A protein surface that mixes exposed hydrocarbon with charged groups poses a double problem: a binder has to cover the nonpolar atoms without stripping water from polar ones that it cannot pair. The site considered here, on small archaeal modifier protein 2 from an unclassified member of the Methanosarcinaceae, was of this kind, with leucine, valine and phenylalanine on its strands and acidic residues in the neighbouring loops and helix.

The target sequence was: MTSLNRKITVEIDQNGQKSEREIDVSEKETYEGLLKKMGVNEETVLVFNNKKPVPYDDVIEDGKIQILKVVFDQ

The starting binder was a nanobody with the sequence: QLQLVESGGGLVQAGGSMRLSCAASGFTFIAEMGWHRQAPGKQRELVAKIDPFGTNYDDSVKGRFTISRDNTKNTVYLQMNSLKVEDTAVYYCAAIREYRSDVSEYWGQGTQVTVSS

Residues are numbered sequentially along each chain, not by an antibody convention. Every structure and effect on binding described here was computed, so each is a plausible estimate and not a measurement.

At the start, all three binding loops of the nanobody met the target. In CDR1, Phe29 lay against target Glu43, Leu46, Val70 and Phe72, and Ala31 against target Phe48 and Pro53. Pro52 and Phe53 of CDR2 also gathered around target Phe48. CDR3 reached the strand at target Val47, the acidic pair Glu42 and Glu43, and the loop from Pro53 to Asp57. This nanobody was the first parent, meaning the best design so far, on which new edits were made.

E98K + S101T reduced predicted binding. In the parent, binder Glu98 lay among target Leu46, Val47, Pro53 and Tyr56 and hydrogen-bonded to the Val47 backbone, while binder Ser101 bonded to the backbone of target Asp57. The variant could not be placed reliably on the target. A longer side chain of opposite charge may have fitted poorly at 98, but the branched threonine could also have contributed.

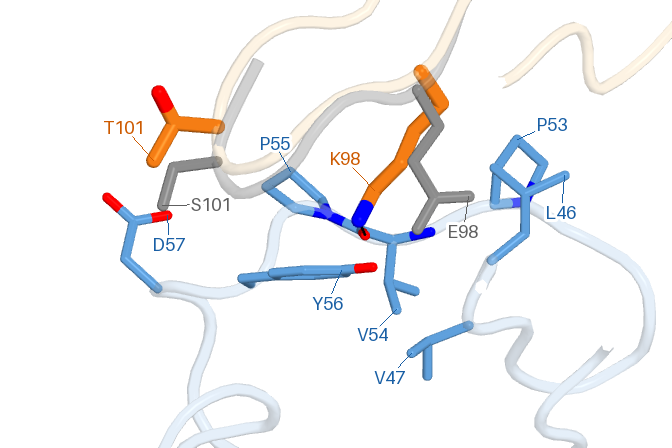
E98K + S101T is shown near target Leu46, Val47 and Pro53 to Asp57, with old side chains gray, new ones orange and target residues blue. Only one of the repeated predictions is pictured each time, with dashes for its possible hydrogen bonds; only those that persist from model to model count as bonds in the text.

F29M + F53L was predicted to impair binding. It removed aromatic rings from separate parts of the interface, one beside target Leu46 and the other against target Phe48, Lys51 and Gln66. No dependable arrangement of the complex emerged, and the cost could not be divided between the edits.

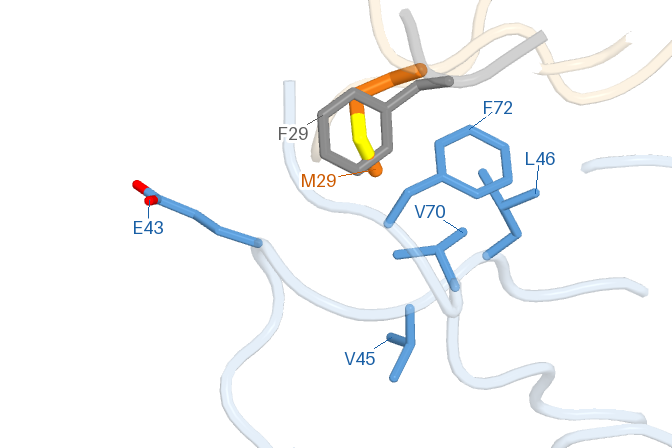
F29M is shown beside target Glu43, Val45, Leu46, Val70 and Phe72.

F53S alone produced a large predicted loss. The binder's phenyl ring had rested against target Phe48, Lys51 and Gln66, a surface that a small, polar serine could hardly cover. Although the variant's position was uncertain, this single edit suggested that packing at 53 was an important support of the interface.

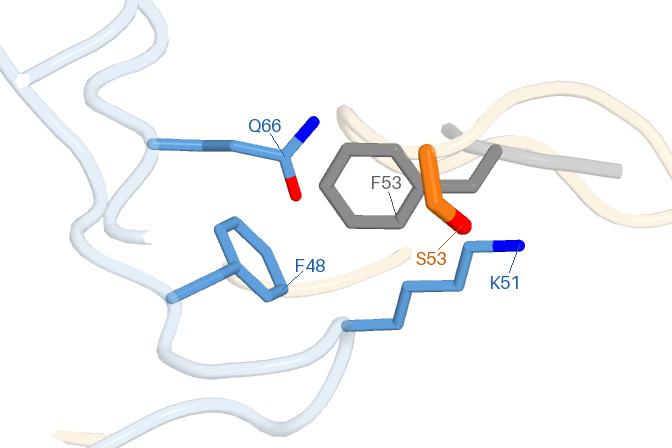
F53S is shown with target Phe48, Lys51 and Gln66.

With Y99S, predicted binding improved, and this design became the parent. Binder Tyr99 had touched and hydrogen-bonded to target Glu43, whereas Ser99 made a main-chain hydrogen bond with the backbone of target Tyr56. Its neighbour Arg100 gave up salt bridges to target Glu42 and Glu43, came to lie against Glu32, and gained a backbone bond to Asp57. Binder Glu98 added a hydrogen bond to target Tyr56, while binder Phe29 lost touch with target Val70. Removing the bulky ring probably let CDR3 settle along the target loop, an example of an edit acting largely through its neighbours.

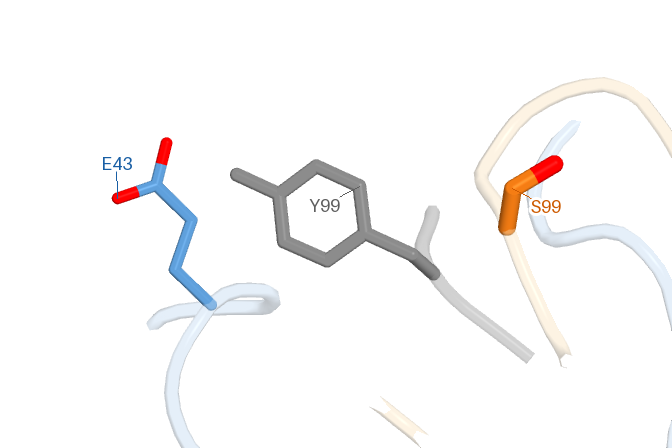
Y99S is shown next to target Glu43.

A31I + D51W left the nanobody far less likely to bind, by the model. Binder Ala31 had fitted against target Phe48 and Pro53, and binder Asp51 in CDR2 had only grazed target Lys51. Both replacements were considerably larger, so crowding was a reasonable explanation, but there was no trustworthy structure to show it.

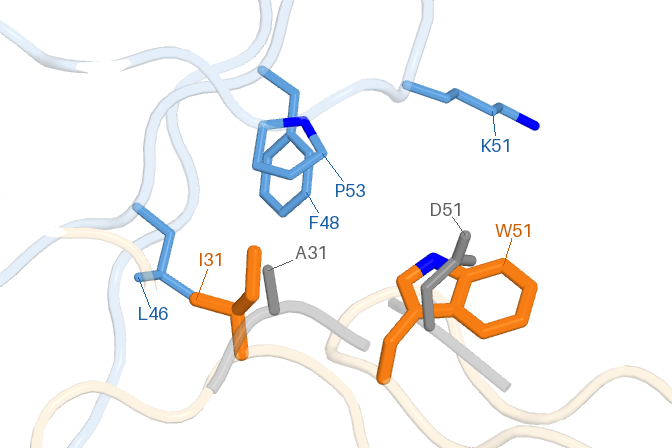
A31I + D51W is shown with target Leu46, Phe48, Lys51 and Pro53.

With E98L, the modelled interface deteriorated. Leucine still packed among target Leu46, Pro53 and Tyr56 and also reached Val54, but it could not reproduce the glutamate's hydrogen bonds to Tyr56 and the Val47 backbone. Binder Arg100 shifted too, exchanging its salt bridge with target Asp57 for one with Glu42 and losing its packing against Glu32. Despite the nonpolar surroundings, position 98 appeared to need a polar tip that could satisfy the target's main chain.

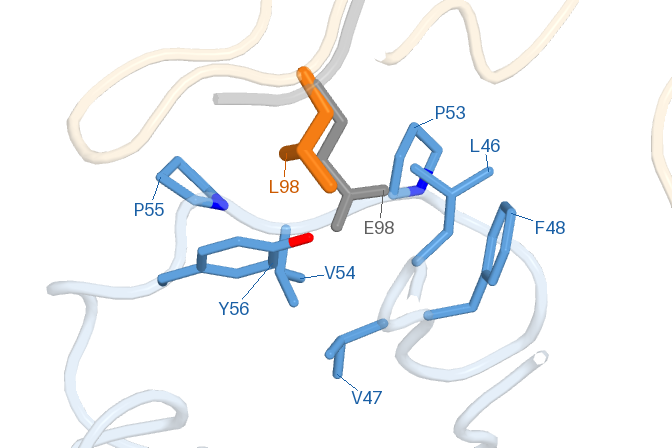
E98L is shown among target Leu46 to Phe48 and Pro53 to Tyr56.

F53L + R100Y greatly reduced predicted binding. One edit took away the ring lying against target Phe48, and the other removed the positive charge paired with target Glu32 and Asp57. Either loss could have mattered, and the new contacts were too uncertain to interpret.

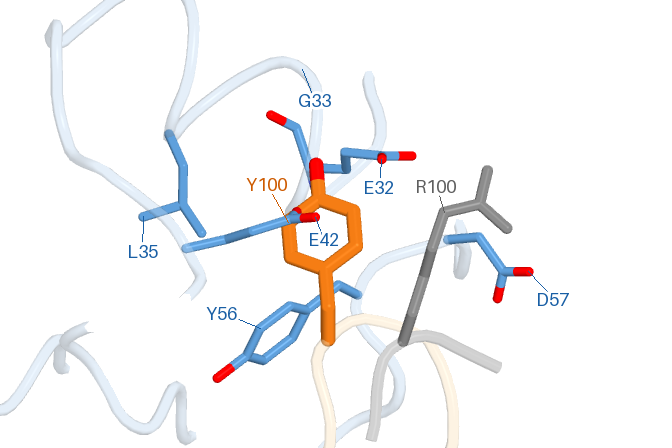
R100Y, with the variant laid onto the parent's pose, is shown near target Glu32, Glu42, Tyr56 and Asp57.

E98G was predicted to impair binding. Glycine had no side chain to fill the space among target Leu46, Val47, Pro53 and Tyr56, or to replace the glutamate's hydrogen bonds. It may also have made CDR3 more flexible, although the complex was too poorly defined to distinguish these effects.

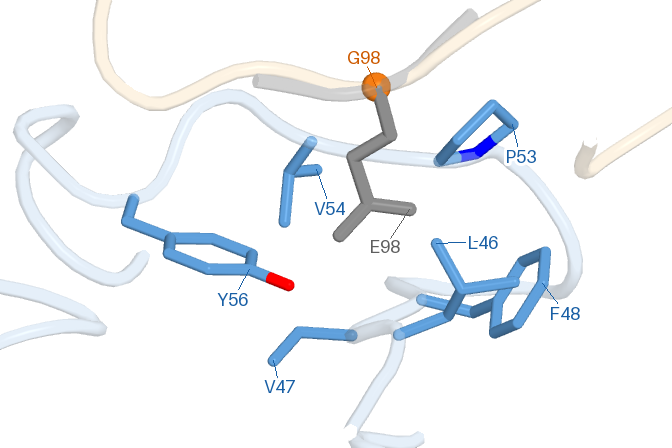
E98G is shown among target Leu46, Val47, Phe48, Pro53, Val54 and Tyr56.

F29N + F53P gave a large predicted loss, and the model found no convincing placement for this design. Asparagine put a polar amide where binder Phe29 had covered target Leu46 and Glu43. Proline removed the ring that had met target Phe48 and, directly after binder Pro52, may also have distorted CDR2.

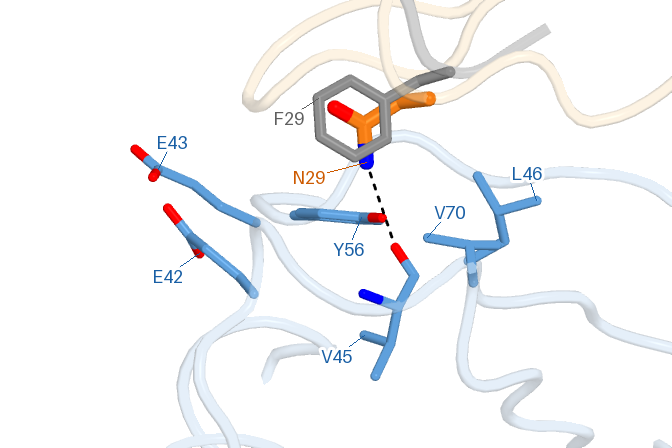
F29N is shown beside target Glu43, Val45, Leu46, Tyr56 and Val70.

After F27I + P52L, the nanobody was much less likely to bind, by the model. Binder Phe27 in CDR1 had made no lasting contact with the target, whereas binder Pro52 had nestled against target Phe48 and Leu68. Leucine may have disturbed both that fit and the turn of CDR2, and the edit at 27 could have altered CDR1 from within. Without a reliable complex, neither explanation could be checked.

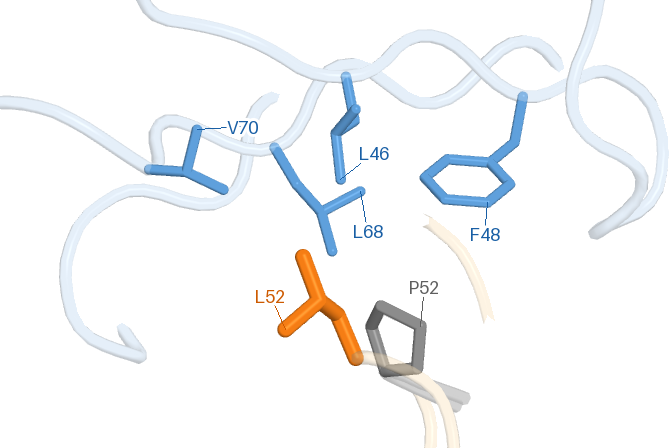
P52L is shown with target Leu46, Phe48, Leu68 and Val70.

With F29I + F53M, predicted binding was sharply reduced. The side chains that had faced target Leu46 and Phe48 both remained hydrophobic, yet the binder no longer took up a well-defined position. Nonpolar character alone was apparently insufficient at one or both sites, perhaps because a branched or flexible chain did not match the surface that a flat ring had covered.

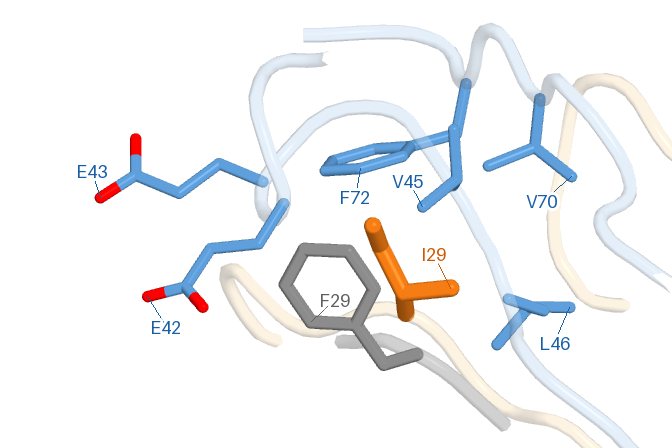
F29I is shown beside target Glu43, Val45, Leu46, Val70 and Phe72.

F29M + E98Q gave a large predicted gain, and both edits joined Y99S in the new parent. Binder Met29 kept the contacts with target Glu43 and Leu46 and extended to Val45 and Val70. Binder Gln98 no longer touched target Pro53, but retained the hydrogen bonds to Tyr56 and the Val47 backbone and added one to the Val54 backbone. An amide can donate as well as accept hydrogen bonds, and it costs less to bury than a carboxylate, which plausibly suited this pocket. Neither edit was tested alone, however, so the gain belonged to the pair.

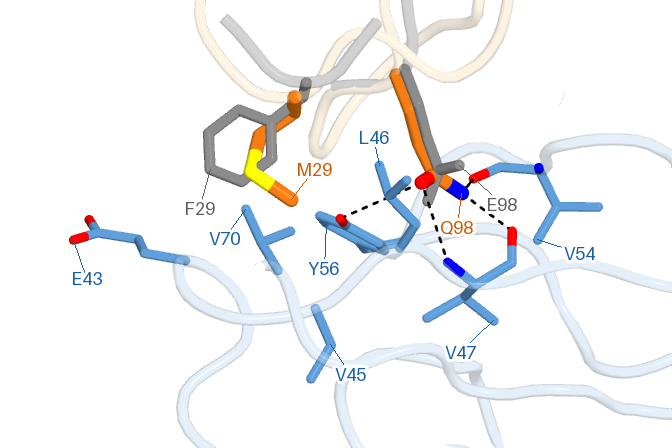
F29M + E98Q is shown with target Glu43, Val45 to Val47, Val54, Tyr56 and Val70.

R100S + D102F caused the modelled interface to deteriorate. Binder Ser100 preserved the main-chain bonds to target Tyr56 and Asp57, but not the arginine's salt bridges to Glu32 and Asp57, and binder Gln98 lost its hydrogen bond to Tyr56. Further along CDR3, Phe102 only brushed target Pro55, as the aspartate had. The missing charge pairs were a likely cost, with little new packing to offset it.

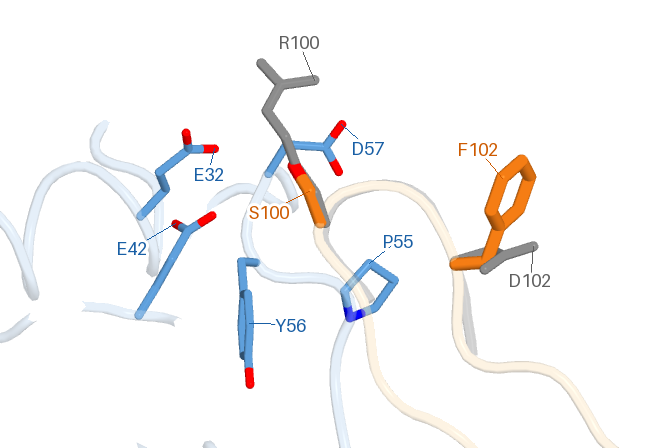
R100S + D102F is shown near target Glu32, Glu42 and Pro55 to Asp57.

P52W + R100I was predicted to impair binding severely. Binder Trp52 kept target Leu68 and reached Leu46 and Val70, but lost the proline's contact with Phe48. Binder Ile100 held the backbone bonds while giving up the salt bridges and packing with target Glu32 and Asp57. More hydrocarbon evidently did not compensate for these losses, though the share of each edit was unknown.

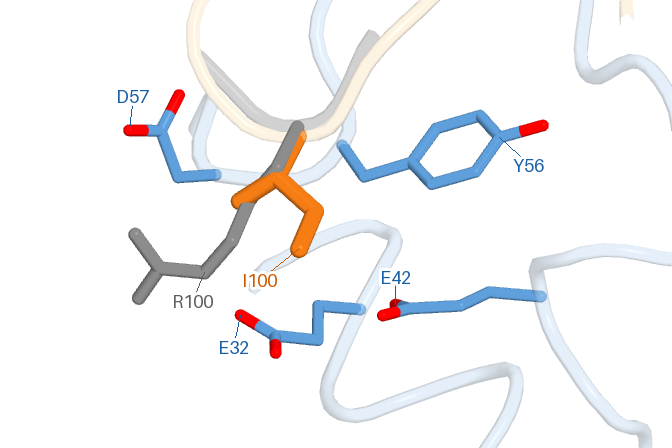
R100I is shown near target Glu32, Glu42, Tyr56 and Asp57.

R100K + V103I left predicted binding essentially unchanged, and the parent was retained. Binder Lys100 kept the salt bridge to target Glu32 and both backbone bonds, and it still touched Asp57, although without a salt bridge. Ile103 in CDR3 covered target Pro53, Val54 and Pro55 just as valine had. Conserving the positive charge and the branched hydrocarbon seemed to preserve most of what these positions supplied.

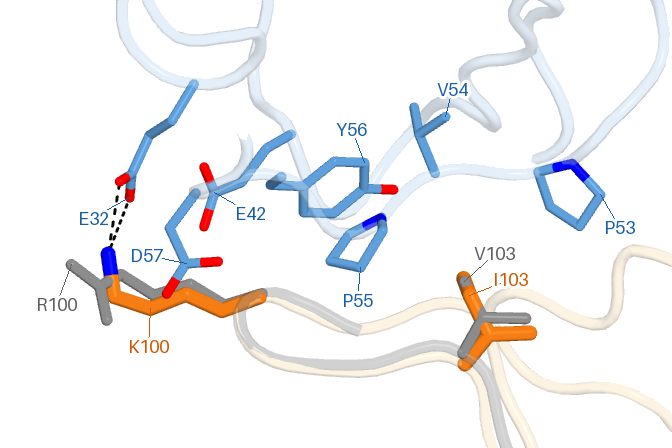
R100K + V103I is shown with target Glu32, Glu42 and Pro53 to Asp57.

With M29L + E105T, the modelled interface improved, and both edits were carried forward. Binder Leu29 stayed against target Glu43 and Leu46 but exchanged Val45 and Val70 for Tyr56, while binder Gln98 lost its hydrogen bond to that tyrosine. Position 105 in CDR3 had no persistent target contact before or after. The less flexible leucine may have packed more economically, or removing a negative charge may have helped near an acidic target; the contacts alone did not explain the gain.

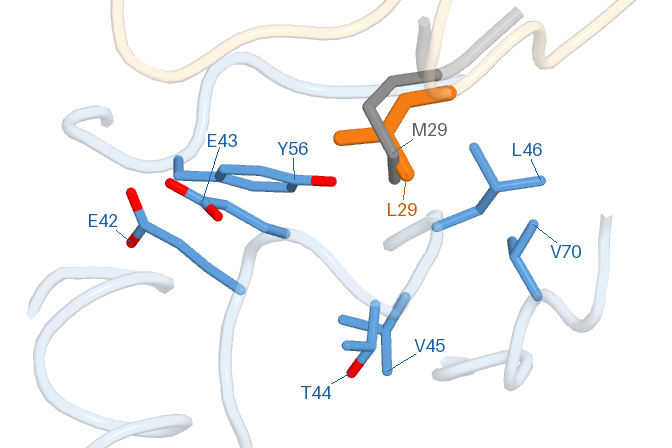
M29L is shown beside target Glu42 to Leu46, Tyr56 and Val70.

Q98N + D102S reduced predicted binding. Shorter by one methylene group, binder Asn98 still touched target Tyr56 and bonded to the Val54 backbone, but it lost the bond to Val47 and the packing against Leu46 and Val47. Binder Ser102 remained at the fringe of target Pro55. The amide probably needed the full length of glutamine to bridge both stretches of target backbone.

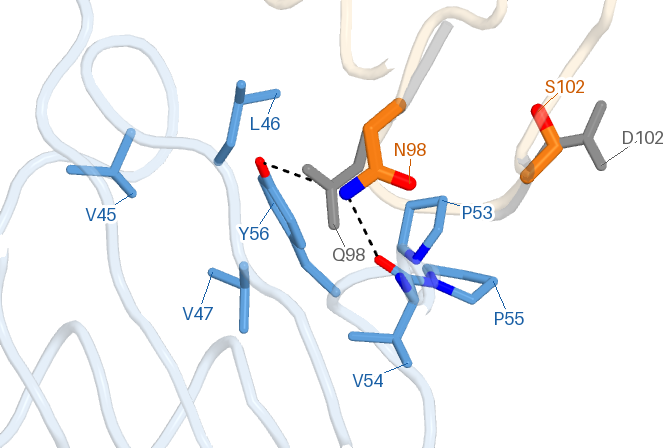
Q98N + D102S is shown with target Val45 to Val47 and Pro53 to Tyr56.

The best design overall carried F29L + E98Q + Y99S + E105T relative to the start. Its predicted binding was greatly improved, and the model was moderately confident of its interface. Its sequence was: QLQLVESGGGLVQAGGSMRLSCAASGFTLIAEMGWHRQAPGKQRELVAKIDPFGTNYDDSVKGRFTISRDNTKNTVYLQMNSLKVEDTAVYYCAAIRQSRSDVSTYWGQGTQVTVSS

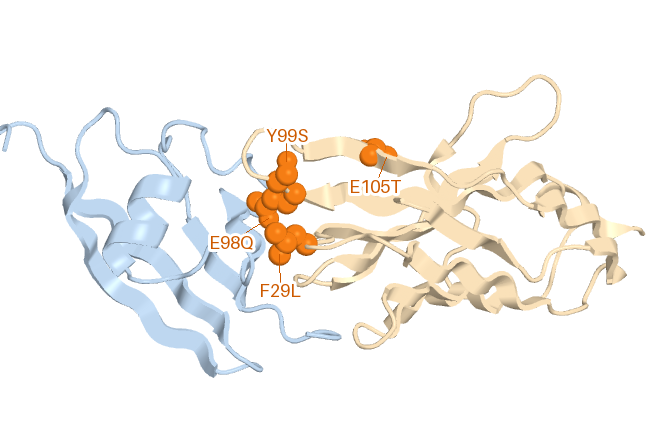
The whole final complex is shown with the target pale blue, the binder pale orange and the side chains that differ from the start as orange spheres.

For this target, the predictions favoured a nonpolar cover over the strands, joined to a CDR3 that paired with exposed backbone. Binder Ala31, Pro52 and Phe53 surrounded target Phe48, and every design that altered one of them fared worse, although only Phe53 was tested alone. At binder position 29, leucine or methionine suited the surface around target Leu46 in the better designs, while valine or isoleucine at 103 covered target Pro53 to Pro55.

The preferred polar contacts came from binder positions 98 to 100: glutamine to bridge the backbones of target Val47 and Val54, a small serine whose main chain met target Tyr56, and arginine or lysine beside target Glu32 and Asp57. The predictions argued against removing the ring at binder position 53, adding bulk at 31, 51 or 52, shortening 98 or making it purely nonpolar, and giving up the positive charge at 100.